# Side-chain swaps in a minibinder for a DUF1844 protein

The target is a DUF1844 domain-containing protein from Acidobacteriota.

Target sequence: MELSGHSAEELEMTFERFMASLYMTAMLQLGLMQEEGGKPRLDVIGARQTIDTLSLLSEKTKGNLTAAEENFLQNVLYELRMAYVEVTNALTRPPQAPIKGTGTR

Starting binder: SADRVRRYFRRHRLPFRWMARKLGGPEGDAAFERLSRAVEAGSPAAEPLFRAMRSKSSPIEQWLIDEALAPLQ

Modelled complex:
């Protein structure tokens, strides 16, 4: 393959490949993926910046994406926003404390 | 083509491991190792393992799997 041809399309950056690279970056920043042999590194600020970059791209590309690209971008945003909330809630949630009376929240 | 799949898998080892662990629960590490062995050996078993993972994956995960499978077509 490498010797017999030039696979420009295989190496070309596409919208989906760019979105996927940002997805993986945010997942690493959220500590949901970790590099082999590395320690988990939680970078909540960086993850928020990556998600905000995707939100900005969504706004700036509105009306200019194919249906497939639009759907892919929406899926990336939904997954990362859910993951961000889950991770940040786990970080800020205090241990569940006993409640003096029943029924009190 | 087997070499391309092997290089792609190694480059994106983290997302494939994460997918296997998420989907396989307690058997996730074993599922990942089975896939890894098939990919490294250039085995035809790699394709059905990728497809089994794909059938339970999110759209983004399916896209990642399809990128690994594309050179096999």
């Amino acid at each position: 393959m490498e010797l017999s041809g030039h696979s420009a399309e295989e190496l070309e950056m596409t919208f989906e490949r760019f979105m996927a690279s940002l997805y993986m970056t945010a997942m690493l920043q959220l500590g949901l993926m970790q590099e082999e042999g590395g320690k988990p590194r939680l970078d909540v600020i960086g993850a928020r910046q990556t998600i905000d970059t995707l939100s900005l791209l969504s706004e700036k590309t509105k009306g200019n994406l194919t249906a497939a690209e639009e759907n892919f971008l929406q899926n990336v945003l939904y997954e990362l926003r859910m993951a961000y909330v889950e991770v940040t809630n786990a970080l800020t949630r205090p241990p569940q404390a006993p409640i003096k009376g029943t029924g009190t929240r | 083509s087997a070499d391309r799949v092997r290089r792609y898998f190694r480059r994106h080892r983290l997302p494939f491991r994460w997918m296997a662990r998420k989907l396989g629960g307690p058997e996730g590490d074993a599922a990942f190792e089975r896939l890894s062995r098939a990919v490294e050996a250039g085995s035809p078993a790699a394709e059905p393992l990728f497809r089994a993972m794909r059938s339970k994956s999110s759209p983004i995960e399916q896209w990642l799997i399809d990128e690994a499978l594309a050179p096999l077509q």

All structures and binding outcomes here are computational predictions, and none has been measured.

1. Binder P15, in helix 1, rests against target M24 and M33. What does P15V do to the starting design, our first template? The variant ranks lower and has no reliable predicted placement on the target. Valine is also nonpolar, so proline's compact ring or its constraint on the backbone may be what matters.

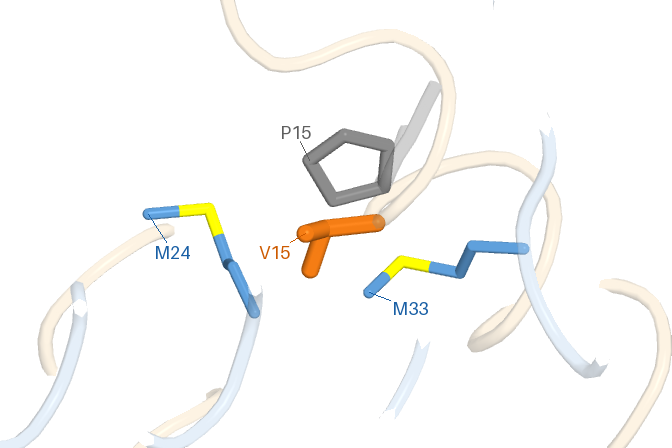
P15V beside target M24 and M33, with the old side chain gray, the new one orange and target residues blue. The close-ups each come from a single predicted structure, whose polar contacts are dashed; the discussion ignores those that don't recur across predictions.

2. Binder L64, in helix 4, also touches target M24. How does L64E fare? It ranks far lower, and its binding geometry is uncertain. A charged carboxylate probably pays heavily for giving up water beside a nonpolar methionine.

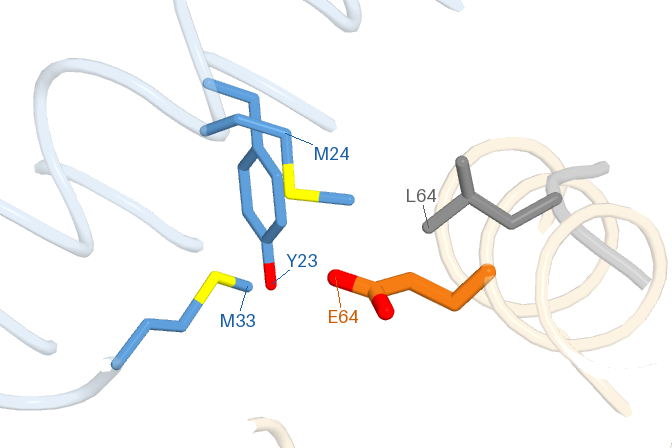
L64E with target Y23, M24 and M33.

3. Binder R7 in helix 1 has no consistent partner, while W63 in helix 4 lies against target E16, R17, A20 and F72. What follows from R7N+W63Q? The pair ranks much lower, with no dependable model of the complex. Losing the broad aromatic surface at 63 is the likelier cause, though the swaps are not separated.

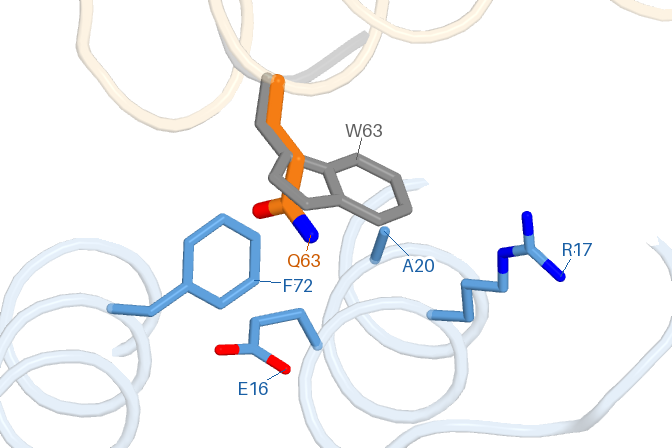
W63Q laid onto the template's pose, with target E16, R17, A20 and F72.

4. Binder L14 in helix 1 touches target Q34 and E35. Can L14R+W63K, which also replaces the ring beside target F72, exploit the nearby glutamates? This variant ranks far lower and finds no convincing position. Flexible lysine probably cannot reproduce the ring's packing and may be repelled by target R17, but L14R could also contribute.

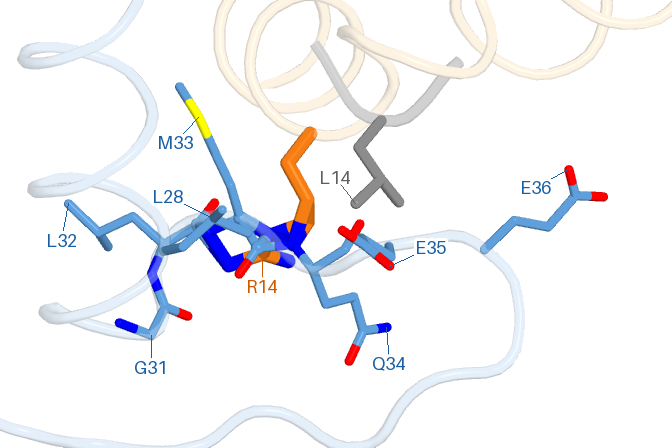
L14R with the target stretch from G31 to E36, and L28.

5. What if the binder's leucine against target M24 becomes small and uncharged, in L64T? The design ranks far lower, again without a trustworthy placement. Since glutamate and threonine both fare badly, the position seems to need leucine's nonpolar bulk. Threonine is also less favorable in a helix.

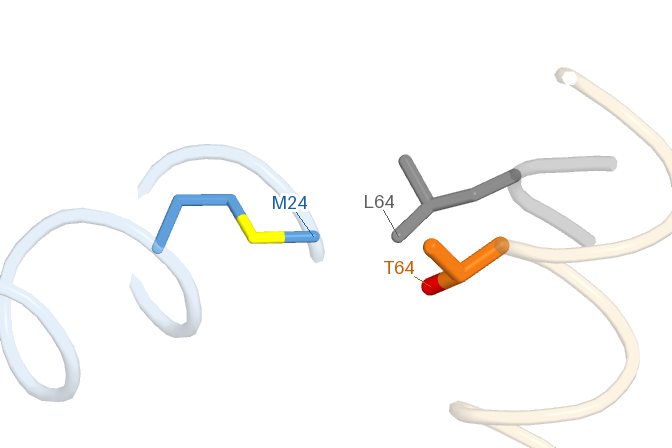
L64T beside target M24.

6. Binder W18 in helix 1 contacts target M27 and M33 and hydrogen-bonds to the backbone of L32, whereas E61 in helix 4 has no regular contact. Where does W18V+E61W land? It ranks lower, and how it would sit on the target is unclear. Valine may be too short to span the methionines, although the added tryptophan could share the blame.

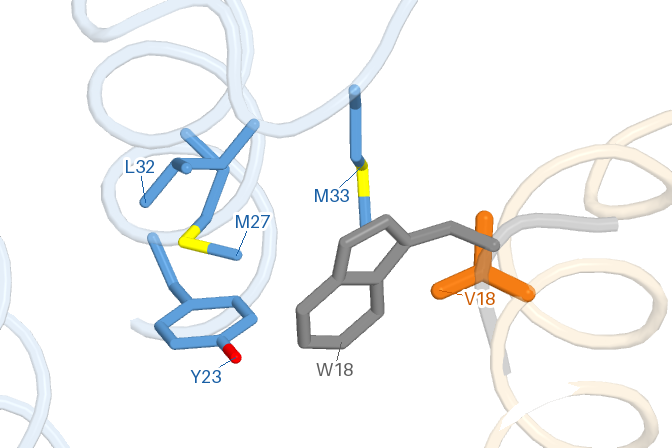
W18V with target Y23, M27, L32 and M33.

7. Binder R4 in helix 1 sits near the like-charged target R17. What comes of R4A+W18Y, which also changes the ring against target M27 and M33? The variant ranks far higher and becomes the template. A4 has no steady contact, and Y18 nestles against target M27, L32 and M33 without the backbone hydrogen bond. Binder R13 loses its packing against target E36. Relief of charge repulsion, a better-fitting ring, or both could explain the gain.

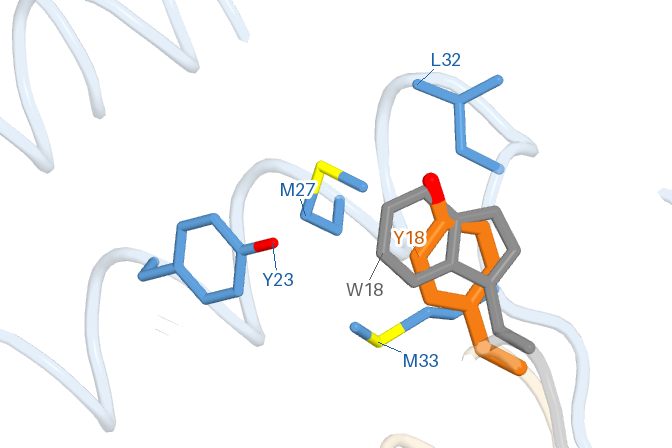
W18Y with target Y23, M27, L32 and M33.

8. Binder P15 meets target M24 and M33, and W63 covers the patch around target A20 and F72. How does P15D+W63N compare with the new template? It ranks much lower, leaving no credible bound arrangement. Both swaps put small polar groups against largely nonpolar surfaces, so either could be responsible.

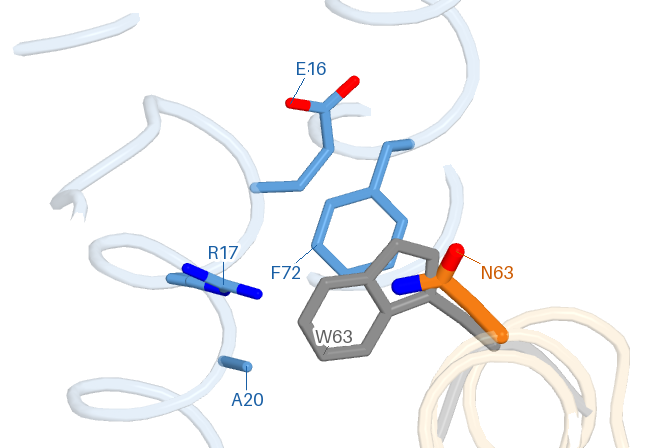
W63N laid onto the template's pose, with target E16, R17, A20 and F72.

9. Binder W63 still contacts target E16, R17, A20 and F72. What is the effect of W63F alone? It ranks higher and is carried forward. F63 keeps the same partners. Nearby, binder I60 trades target N75 and E79 for A20, and binder E61 approaches the like-charged target E79. The site appears to suit an aromatic ring, and the smaller one may let helix 4 settle better.

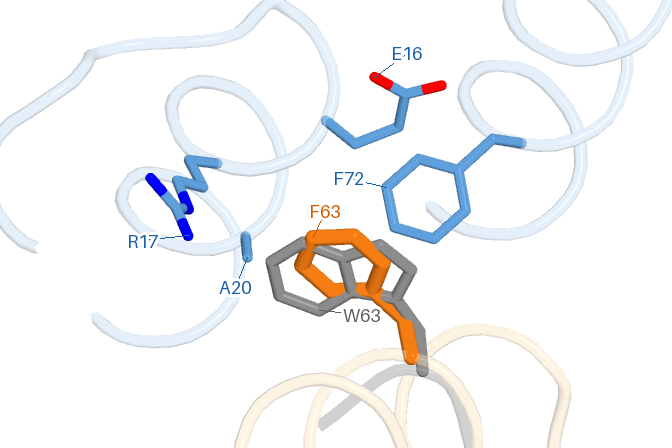
W63F among target E16, R17, A20 and F72.

10. Binder L14 lies against target Q34 and E35, and I60 in helix 4 against A20, Y23, F72 and V76. What happens when both shrink, in L14A+I60V? The pair ranks higher and becomes the template. A14 only grazes the target loop. V60 leaves A20, keeps the other partners, and adds N75 and E79, with a backbone hydrogen bond to E79. Packing also returns between binder R13 and target E36, and between binder L64 and target M24. Less bulk may allow closer seating, but neither swap can be credited alone.

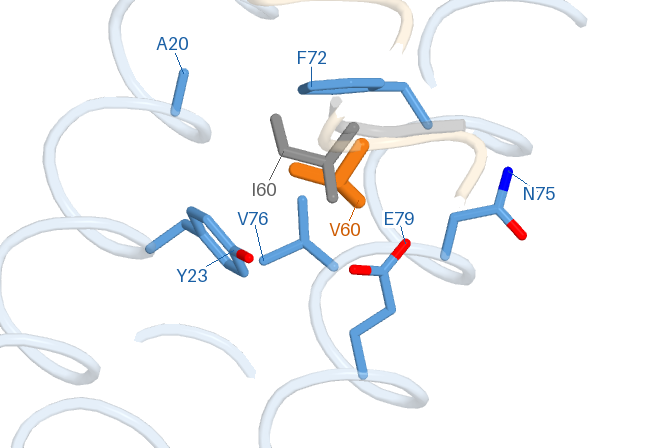
I60V with target A20, Y23, F72, N75, V76 and E79.

11. Binder A14 brushes target M33, Q34 and E35, while P59 in helix 4 touches N75. Does A14V+P59R help? It ranks lower. Yet V14 presses against target M33 and E35, and R59 keeps N75 while hydrogen-bonding to N71 and, through the backbone, E79. The binder's R17 loses its salt bridge to target E36, and V60 exchanges N75 for A20. The added contacts may not repay these shifts or the loss of proline's rigidity.

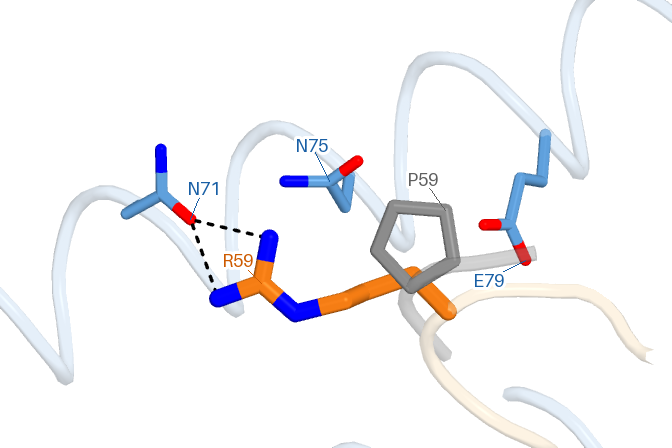
P59R with target N71, N75 and E79.

12. Binder A4 just reaches target E10, and Y18 contacts M27, L32 and M33. How does A4K+Y18I turn out? This variant ranks far lower. K4 only skims target S7 and E10, I18 retains just M33, and binder L64 loses target M24. As with valine earlier, a branched side chain at 18 seems unable to cover what a ring covers, though the lysine's part is unresolved.

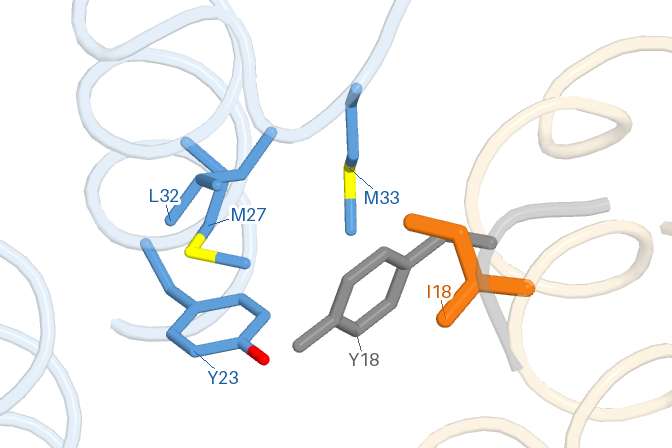
Y18I with target Y23, M27, L32 and M33.

13. In helix 1, binder R7 now hydrogen-bonds to the target G5 backbone, touches H6 and pairs with E10, while binder R17 pairs with target E36. What does R7Y+R17Y do? The design ranks lower. Y7 keeps only H6, and Y17 leans on target E35 and E36. Both salt bridges are gone, and neutral rings probably cannot make up for them on these acidic surfaces.

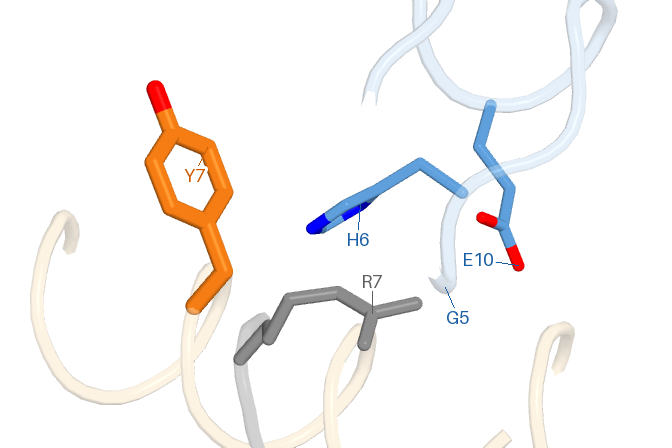
R7Y with target G5, H6 and E10.

14. Binder A4 grazes target E10, and R11, also in helix 1, forms a salt bridge with it. What about A4D+R11T? The ranking is about the same, so the template stays. Neither new residue holds a steady contact, and binder R7 loses target G5 and H6. These contacts and the R11 bridge appear dispensable, perhaps because they lie at the exposed rim.

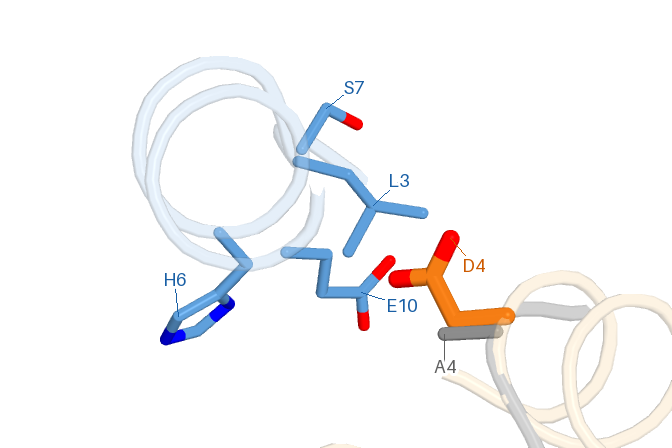
A4D with target L3, H6, S7 and E10.

15. Binder Y18 rests on target M27, L32 and M33. Does removing its hydroxyl, in Y18F, matter? The variant ranks roughly level with the template and is not adopted. F18 keeps the same partners, suggesting that the ring does the work.

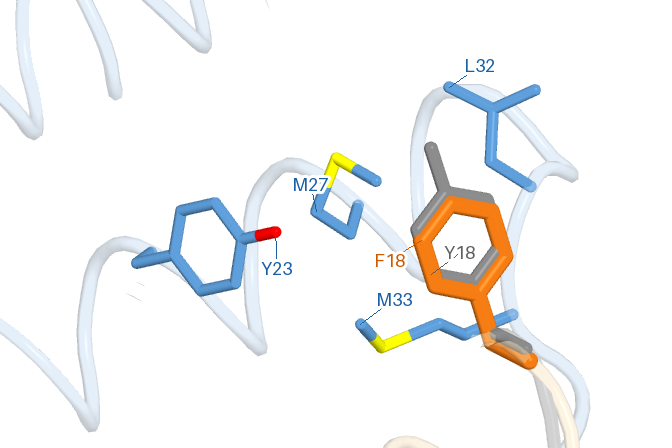
Y18F with target Y23, M27, L32 and M33.

16. Binder S58, in the loop before helix 4, hydrogen-bonds to target E79. What is the result of S58D? The ranking hardly moves, and serine stays. D58 touches the like-charged E79 without that bond, while binder V60 loses its packing there and E61 is no longer close. One repulsion may simply replace another.

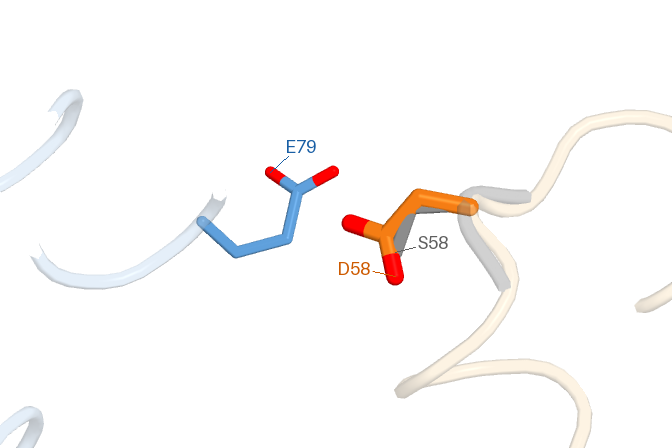
S58D beside target E79.

17. Binder R17 forms a salt bridge with target E36, and S58 a hydrogen bond with E79. How does R17W+S58D fare? It ranks lower, leaving the template unchanged. W17 merely brushes target Q34, and D58 behaves as before. Because S58D alone makes little difference, R17W is the likely cause, probably through the lost salt bridge.

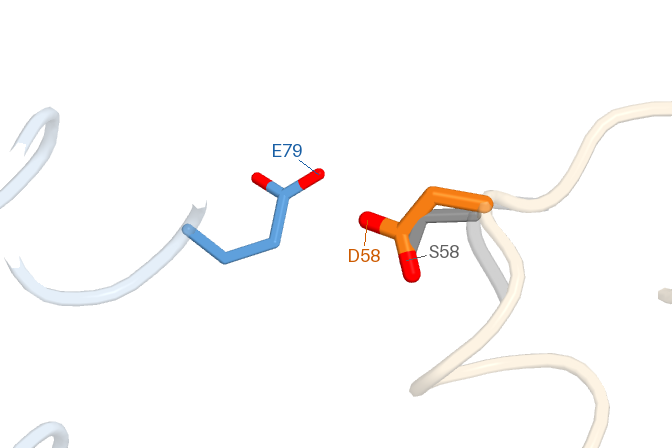
S58D beside target E79, in the variant that also carries R17W.

The best design is variant 10, carrying R4A+L14A+W18Y+I60V+W63F. It ranks far higher than the start, and its interface is predicted with confidence.

Final binder: SADAVRRYFRRHRAPFRYMARKLGGPEGDAAFERLSRAVEAGSPAAEPLFRAMRSKSSPVEQFLIDEALAPLQ

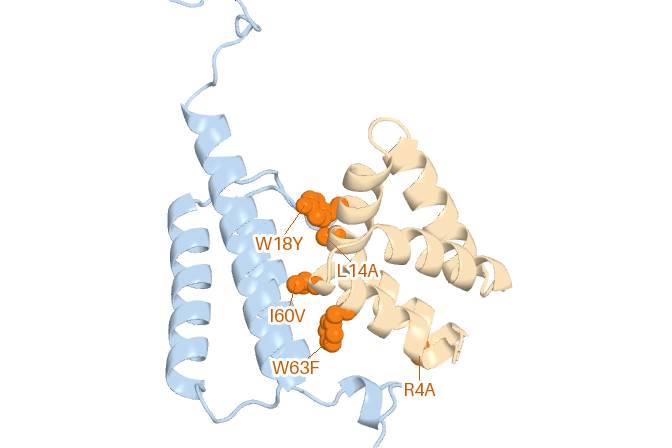
The final complex, with the target pale blue, the binder pale orange and side chains that differ from the start as orange spheres.

What does this target want? The predictions favor nonpolar packing at the center of the interface: proline at binder position 15 and leucine at 64 against target M24, with tyrosine or phenylalanine at 18 over M27, L32 and M33. Along helix 4, they favor phenylalanine over tryptophan at 63, beside target A20 and F72, and a compact nonpolar residue at 60, beside Y23, F72 and V76. Valine at 60 and alanine at 14 are supported only as a pair.

At the rim, the predictions favor arginine at binder position 17, facing target E36, while 11 and 58 look more forgiving. They disfavor polar side chains at 63 and 64, valine or aspartate at 15, and valine or isoleucine at 18, although much of that evidence comes from paired swaps. Positive charge at binder position 4 is probably best avoided too.